Researcher: A tyrosine sits between a glycine and a leucine in a loop of our target, a DUF3168 domain-containing protein from Cetobacterium. Its sequence is: MIKEIAKLLNESELGYLASLGYSSEKSEGIFILDTNSQGVTNTSIEDSIQILVQVNDLVMDPYLKAKEISERIISILKEETGAYQVRSRYVGANSTLQIFSINFKIGGVR

The starting antibody Fv, numbered sequentially along each chain, is: VH: QVQLQESGPGLVKPSETLSLTCTVSGFSMSNFYLSWIRQPPGKGLEWIGYINSSGNTDFHSPLKSRVTISVDTSKNQFSLKLSSVTAADTAVYYCAKARQMKTPDGYYSAVVFYWGQGTLVTVSS VL: DIQMTQSPSSLSASVGDRVTITCRASENINGLLAWYQQKQGKAPKLLLYAAYFERDGVPSRFSGSGSGTDYTLTISSLQPEDFATYFCQHHSNSRWTFGQGTKLEIK

Modelled complex:
């Protein structure tokens, strides 16, 4: 599930490599985490997924860049996936590194 | 949909300048990473150089003194000039569009998603 | 510059076979490796990038693995349309280099 999301984001020209798992609070990028997976029925599952957008763009305001990327990711999730309960928030900054979190759920079939 | 079409002379005389144009469409000229890659007949792929929308360039070191790469955004044209050609420059020439990505290690990486169909250039008397 | 070495340079196989092609970088490329397929007389096309991610539309029988300096392309069950030349390429910096290619032929 998270690999397919990363592939979709990497093909969307967001300017950053989408990676599986979290590297560190100091790394730039798009990080996709599977935070919970549970059975909803005998044949279906629901994954809780978090995407962290971490940006330190020295050419453009990094907050505005991170916000723009996050809005594009939300649009892609809503248009190209079965994602639901999509929420985003500004997490904050680590020095000049700006961080947004996108949390959502997505269903699958076993 | 991204489209890349190479054009130019198929035959170039030794010591002259090879000049190719790639006409491009389907992406923003404010955000691009364009590269020339060549393939001698029956041989492997050799990167020539790139230009991106920020005006950055870099070139394959053995070719650097002979290569000019440029973009005319008003004409959607991406160009290669290779001076002082010899028979060793006979190849199929591809224009290519990459997607540039910043990696967690802080480097810029680029991956070729789109290739032109290629054009054979023969260097011969 | 980072040098890319492919092995084998050529390979004969039958439809249905499992095929493995290897690529070694002269230094650590941190998983930033692409694989291309080129059929006779055609332009290359991207199969995989960042070692593991298949381009949209690439059949699931193509998979990538590896880390550090050593990378592998695997075709799990060879199909007639898979007979081609395969190239690896690092994309860890702006100065791309390609492997010399692996020609996959029908046995």
């Amino acid at each position: 599930m998270i690999k397919e999301i990363a592939k979709l984001l990497n093909e969307s020209e967001l300017g950053y490599l989408a990676s599986l798992g979290y590297s560190s609070e100091k790394s730039e990028g798009i990080f996709i985490l599977d935070t919970n997976s549970q059975g909803v029925t005998n044949t279906s599952i629901e994954d809780s997924i978090q995407i962290l957008v971490q940006v330190n763009d020295l050419v453009m305001d990094p907050y505005l860049k991170a916000k723009e990327i996050s809005e594009r990711i939300i649009s892609i999730l809503k248009e190209e996936t079965g994602a639901y309960q999509v929420r985003s928030r500004y997490v904050g900054a680590n020095s000049t590194l700006q961080i947004f979190s996108i949390n959502f759920k997505i269903g699958g079939v076993r | 949909q991204v489209q890349l079409q190479e054009s130019g002379p198929g035959l170039v005389k030794p010591s002259e300048t090879l000049s190719l144009t790639c006409t491009v469409s389907g992406f923003s000229m404010s955000n691009f990473y364009l590269s020339w890659i060549r393939q001698p007949p029956g041989k492997g792929l050799e990167w020539i150089g790139y230009i991106n929308s920020s005006g950055n360039t870099d070139f394959h070191s053995p070719l650097k003194s002979r290569v000019t790469i440029s973009v005319d955004t008003s004409k959607n044209q991406f160009s290669l000039k290779l001076s002082s050609v010899t028979a060793a420059d006979t190849a199929v020439y591809y224009c290519a569009k990459a997607r540039q990505m910043k990696t967690p290690d802080g480097y810029y990486s680029a991956v070729v998603f789109y290739w032109g169909q290629g054009t054979l250039v023969t260097v011969s008397s | 510059d980072i040098q890319m070495t492919q092995s084998p340079s050529s390979l004969s196989a039958s439809v249905g076979d499992r095929v493995t092609i290897t690529c070694r970088a002269s230094e650590n490329i941190n998983g930033l490796l692409a694989w291309y397929q080129q059929k006779q007389g055609k332009a290359p096309k991207l199969l995989l990038y960042a070692a593991y991610f298949e381009r949209d539309g690439v059949p699931s029988r193509f998979s990538g693995s590896g880390s550090g300096t050593d990378y592998t392309l695997t075709i799990s069950s060879l199909q007639p349309e898979d007979f081609a030349t395969y190239f690896c390429q690092h994309h860890s910096n702006s100065r791309w280099t390609f492997g010399q290619g692996t020609k996959l032929e029908i046995k």

Modeller: Every structure and binding outcome here is a computed prediction, with no experimental measurement behind it.

Researcher: What does heavy-chain p.Met101Phe do in CDR-H3?

Modeller: Predicted affinity is essentially unchanged. Neither version settles into a reliable position on the target, so there are no contacts to compare. The starting design stays.

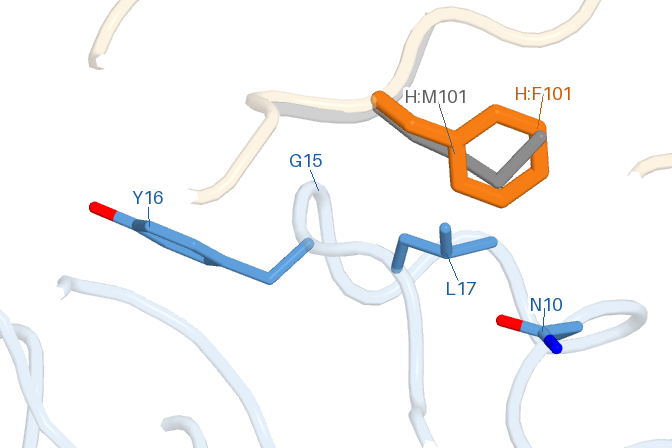
Heavy-chain p.Met101Phe, old side chain gray and new orange, with target Asn10, Gly15, Tyr16 and Leu17 in blue. Each close-up shows one of several predicted models, with close polar atoms joined by dashes; the text counts only contacts that most of the models share.

Researcher: And light-chain p.Arg55Lys, in CDR-L2?

Modeller: The modelled interaction stays about level. One positive side chain replaces another, and the antibody's placement remains uncertain. Arg55 stays.

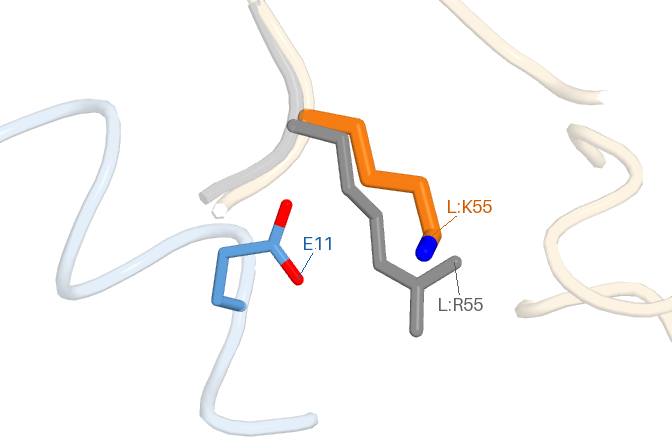
Light-chain p.Arg55Lys with target Glu11.

Researcher: What about heavy-chain p.Arg99Phe, in CDR-H3?

Modeller: Predicted affinity is far higher. A defined complex appears, with Phe99 resting against target Glu11 and Glu13. Arginine might seem the natural partner for glutamates, but their side chains also have nonpolar stems, which a flat ring may cover well. This becomes the best design so far.

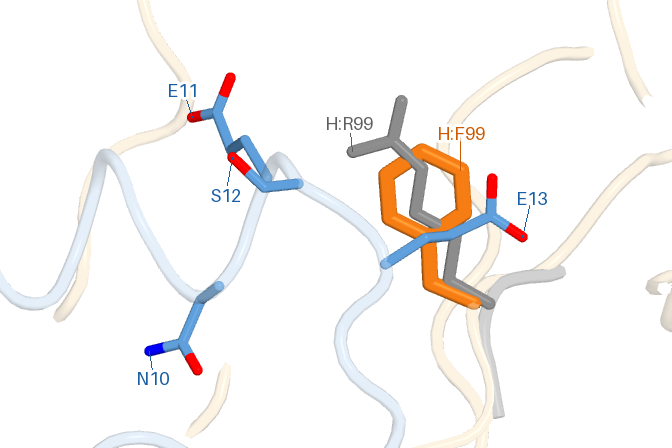
Heavy-chain p.Arg99Phe with target Asn10, Glu11, Ser12 and Glu13.

Researcher: How does heavy-chain p.Thr103Phe fare, further along that loop?

Modeller: The design is about as likely to bind, by the model. Threonine grazes target Leu17 and Glu28, whereas phenylalanine sits firmly against Leu17. Other contacts shift: light-chain Arg55 gains a salt bridge to target Glu11, while light-chain Phe53 trades target Lys3 and Ala6 for Leu17. Gains and losses may cancel, and Thr103 stays.

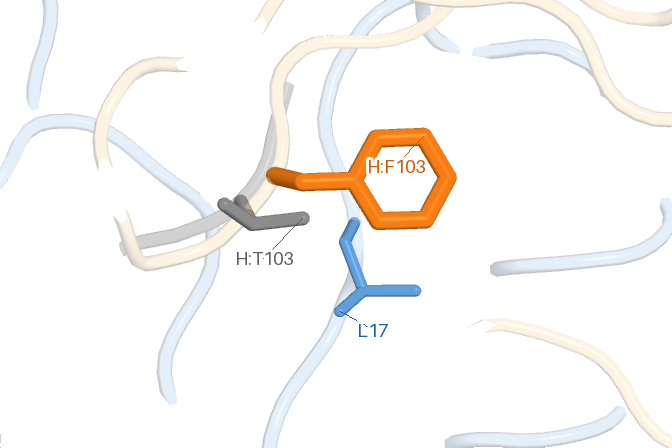
Heavy-chain p.Thr103Phe with target Leu17.

Researcher: Suppose heavy-chain p.Pro104Ile comes with light-chain p.Phe53Glu?

Modeller: The modelled interaction gets much weaker. Pro104 in CDR-H3 lies against target Phe31, and Phe53 in CDR-L2 against target Lys3, Ala6 and Lys7. With both replaced, no dependable arrangement remains. Lost loop rigidity or lost aromatic surface could be responsible, and neither substitution is kept.

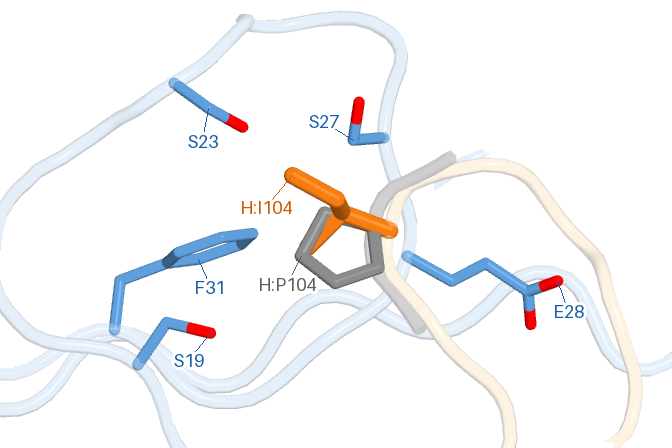
Heavy-chain p.Pro104Ile with target Ser19, Ser23, Ser27, Glu28 and Phe31.

Researcher: And heavy-chain p.Asn52Asp together with heavy-chain p.Ser109Ala?

Modeller: Predicted affinity is higher. Neither position, in CDR-H2 and CDR-H3 respectively, touches the target consistently before or after. Elsewhere, heavy-chain Thr103 and light-chain Tyr49 close onto target Leu17, and Tyr49 hydrogen-bonds to target Asn10. The effect seems indirect and cannot be assigned to either substitution. Both carry forward.

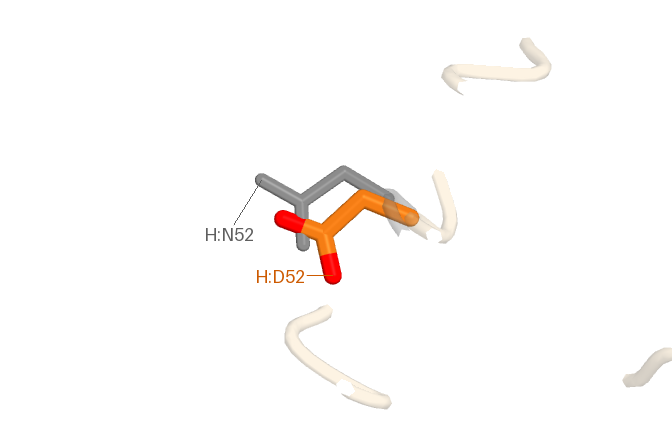
Heavy-chain p.Asn52Asp, with no target residue near enough to draw.

Researcher: What happens with heavy-chain p.Phe113Trp plus light-chain p.Phe53Pro?

Modeller: Binding becomes far less likely, by the model. Tryptophan keeps the CDR-H3 contact with target Glu11. Proline still meets target Ala6 and Lys7 and adds Asn10, but gives up Lys3 and Leu17, and several CDR-H3 contacts disappear too. Either the larger ring or the constrained backbone could disturb the fit. Both phenylalanines stay.

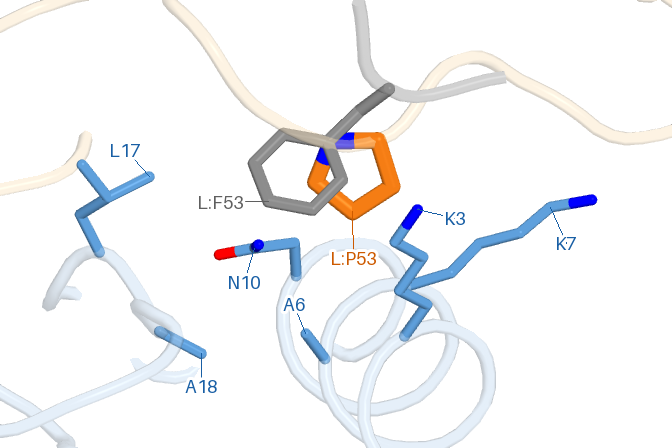
Light-chain p.Phe53Pro with target Lys3, Ala6, Lys7, Asn10, Leu17 and Ala18.

Researcher: How about heavy-chain p.Met101Leu with light-chain p.Glu54Leu?

Modeller: Predicted affinity hardly moves. Met101 nestles against target Asn10, Tyr16 and Leu17, while leucine only brushes Gly15, Tyr16 and Leu17. In CDR-L2, the salt bridges from Glu54 to target Lys3 and Lys7 vanish. New contacts, from heavy-chain Pro104 to target Leu17 and light-chain Asp56 to target Lys7, may compensate. The pair is not kept.

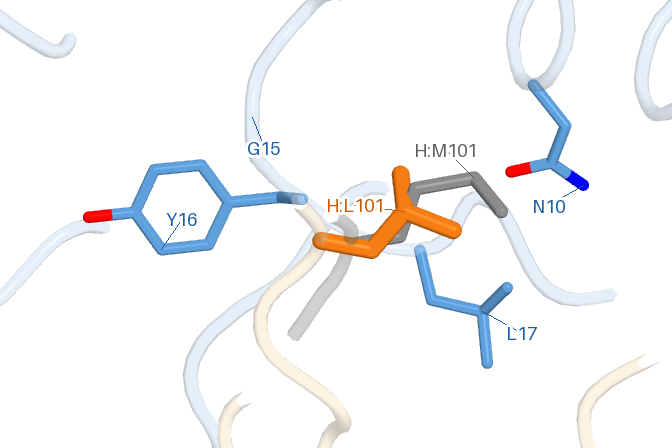
Heavy-chain p.Met101Leu with target Asn10, Gly15, Tyr16 and Leu17.

Researcher: What does heavy-chain p.Phe99Asp give?

Modeller: A much weaker modelled interaction. Phenylalanine covers target Glu11 and Glu13, whereas aspartate reaches only Glu13 and brings negative charge beside it. Repulsion and lost surface probably both contribute, so Phe99 remains.

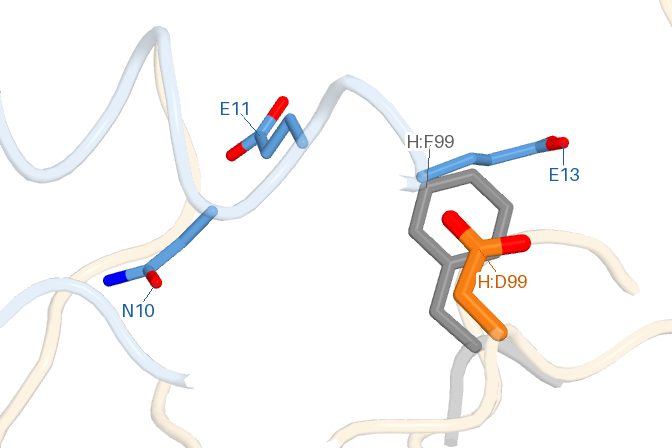
Heavy-chain p.Phe99Asp with target Asn10, Glu11 and Glu13.

Researcher: And heavy-chain p.Pro104Leu?

Modeller: Predicted affinity is lower. Leucine keeps the contact with target Phe31 and adds Tyr22, but the backbone hydrogen bond to target Ser27 goes. That bond also disappears in the double-leucine step without a net cost, so proline's shaping of the loop may matter more. Pro104 stays.

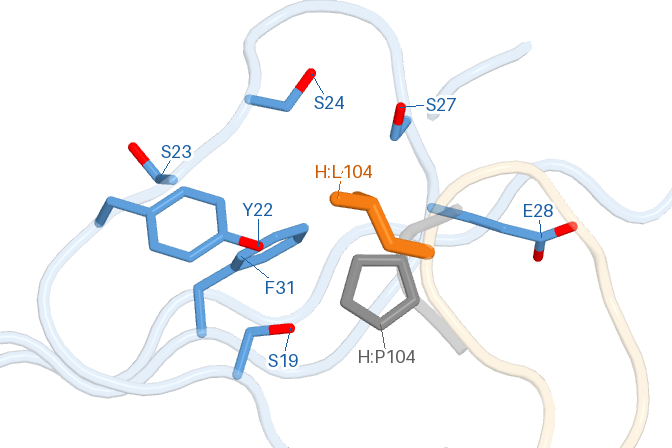
Heavy-chain p.Pro104Leu with target Ser19, Tyr22, Ser23, Ser24, Ser27, Glu28 and Phe31.

Researcher: What if heavy-chain p.Phe99Asp is paired with light-chain p.Tyr52Asp?

Modeller: The design is far less likely to bind, by the model. Phe99 lies against target Glu11 and Glu13, and Tyr52 in CDR-L2 makes a backbone hydrogen bond with target Lys3. With both aspartates, the antibody has no settled placement. Asp99 is already costly alone, so the share due to Asp52 is unclear. Neither is kept.

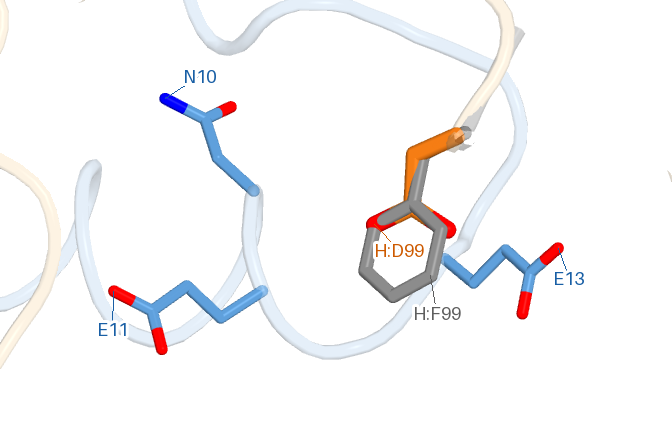
Heavy-chain p.Phe99Asp, laid onto the earlier design's pose, with target Asn10, Glu11 and Glu13.

Researcher: How does heavy-chain p.Met101Phe fare on the best design so far?

Modeller: The modelled interaction gets stronger. Methionine touches target Asn10, Tyr16 and Leu17, while the ring lies along Gly15, Tyr16 and Leu17. Glycine has no side chain, which may leave room for a flat aromatic face. Nearby, heavy-chain Phe113 gains target Glu13 as heavy-chain Phe99 releases Glu11, and light-chain Phe53 reaches target Ser19. The same substitution makes no difference in the first step, presumably because the ring helps only once the antibody is seated. It carries forward.

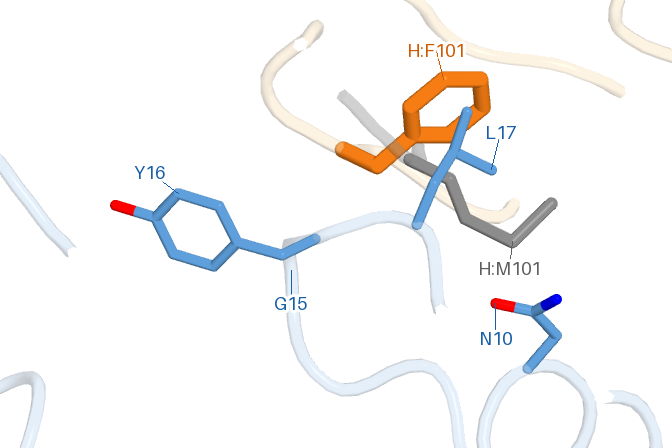
Heavy-chain p.Met101Phe with target Asn10, Gly15, Tyr16 and Leu17.

Researcher: What about heavy-chain p.Gly106His, in CDR-H3?

Modeller: Predicted affinity is much the same. Glycine skims target Glu28, while histidine leans on it and hydrogen-bonds both to it and to the backbone of target Lys26. Such bonds may do little more than replace bonds to water. Gly106 stays.

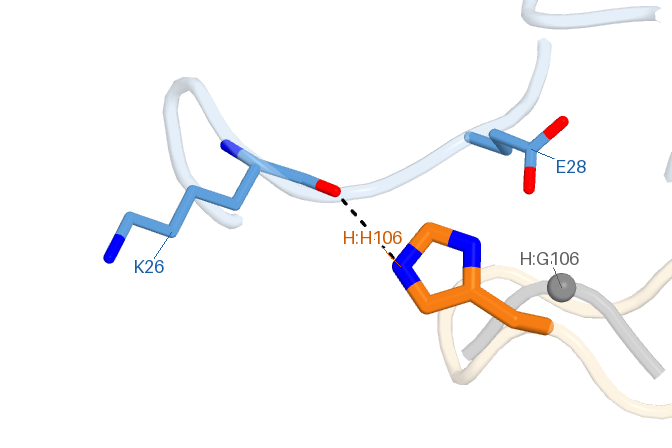
Heavy-chain p.Gly106His with target Lys26 and Glu28.

Researcher: And heavy-chain p.Ala98Ile, near the base of that loop?

Modeller: Binding is less likely, by the model. Both side chains make only glancing contact with target Glu13, so the contacts do not explain the decline. The branched side chain might crowd the antibody's own loop. Ala98 stays.

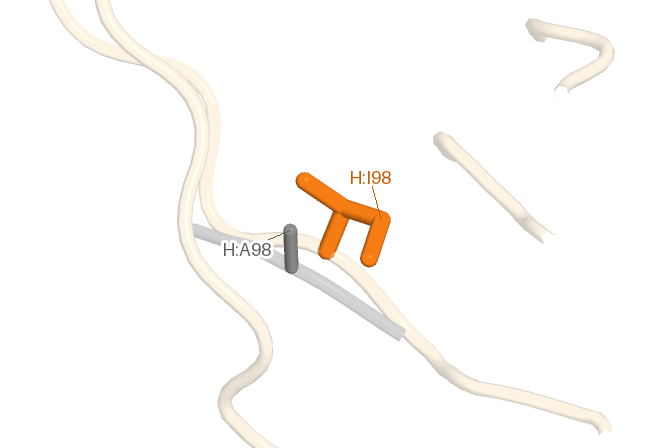
Heavy-chain p.Ala98Ile, with no target residue near enough to draw.

Researcher: What does heavy-chain p.Phe113His do?

Modeller: The modelled interaction gets weaker. Phenylalanine spans target Glu11 and Glu13, but histidine keeps only Glu13, and light-chain Asp56 loses its packing against Glu11 too. The smaller, more polar ring probably covers these stems less well. Phe113 is retained.

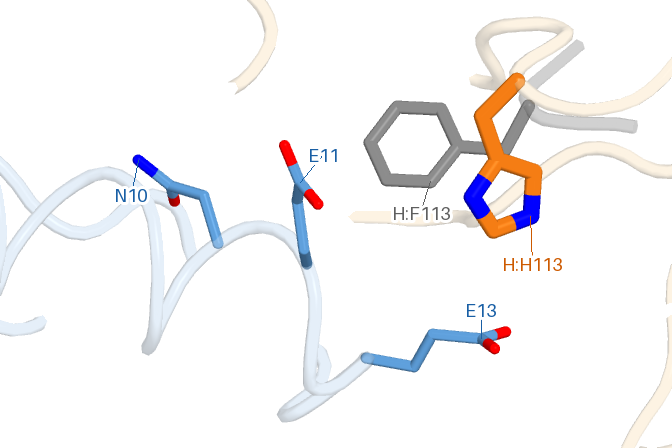
Heavy-chain p.Phe113His with target Asn10, Glu11 and Glu13.

Researcher: And heavy-chain p.Phe113Gln?

Modeller: Predicted affinity is far lower. Glutamine hydrogen-bonds to the backbone of target Glu11 but packs against neither glutamate, and light-chain Asp56 shifts from target Glu11 toward another acid, Glu4. As with histidine, polarity seems a poor exchange for nonpolar surface. Phe113 stays.

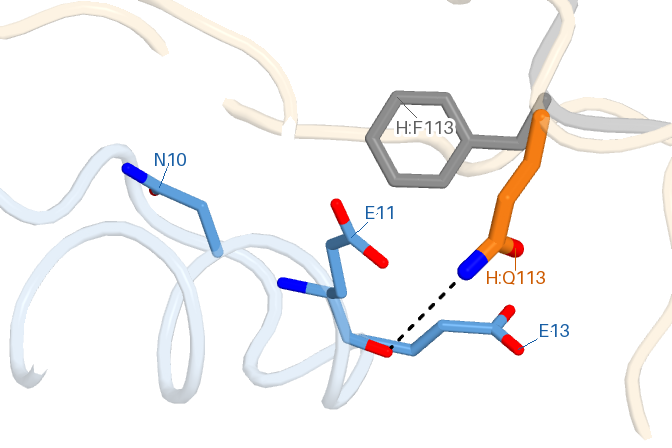
Heavy-chain p.Phe113Gln with target Asn10, Glu11 and Glu13.

Researcher: Which design comes out best overall?

Modeller: The one with heavy-chain p.Asn52Asp, p.Arg99Phe, p.Met101Phe and p.Ser109Ala. Its modelled interface is confident, and its predicted affinity is far above the start. Its sequence is: VH: QVQLQESGPGLVKPSETLSLTCTVSGFSMSNFYLSWIRQPPGKGLEWIGYIDSSGNTDFHSPLKSRVTISVDTSKNQFSLKLSSVTAADTAVYYCAKAFQFKTPDGYYAAVVFYWGQGTLVTVSS VL: DIQMTQSPSSLSASVGDRVTITCRASENINGLLAWYQQKQGKAPKLLLYAAYFERDGVPSRFSGSGSGTDYTLTISSLQPEDFATYFCQHHSNSRWTFGQGTKLEIK

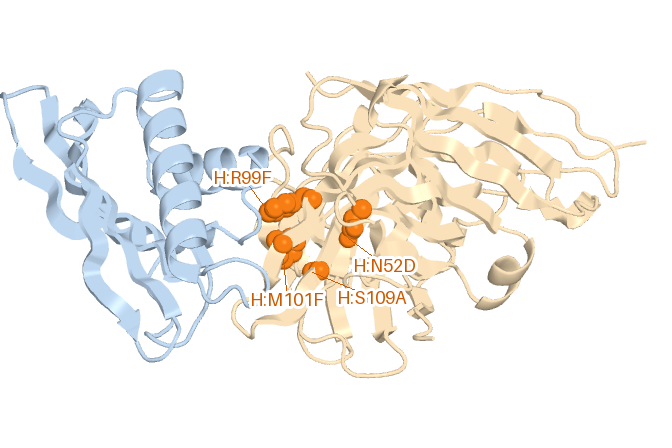
The final complex, target pale blue and antibody pale orange, with side chains that differ from the start as orange spheres.

Researcher: So what does this target want from a binder?

Modeller: The predictions favor phenylalanine at heavy-chain 99 and 113, against target Glu13 and Glu11, and at heavy-chain 101, along target Gly15 to Leu17. They also favor proline at heavy-chain 104, whose backbone bonds to target Glu28, and a small residue at heavy-chain 98. Heavy-chain Asp52 and Ala109 are supported only as a pair.

Light-chain Phe53 covers target Leu17 and Ser19, and salt bridges surround the rings: heavy-chain Lys97 and Lys102 to target Glu13 and Glu28, light-chain Glu54 to target Lys3 and Lys7, and light-chain Arg55 to target Glu11. Their individual worth is unresolved.

The predictions disfavor either arginine or aspartate at heavy-chain 99, polar replacements at heavy-chain 113, and added bulk at heavy-chain 98. Even beside this target's glutamates, they favor aromatic cover over an extra charge or hydrogen bond.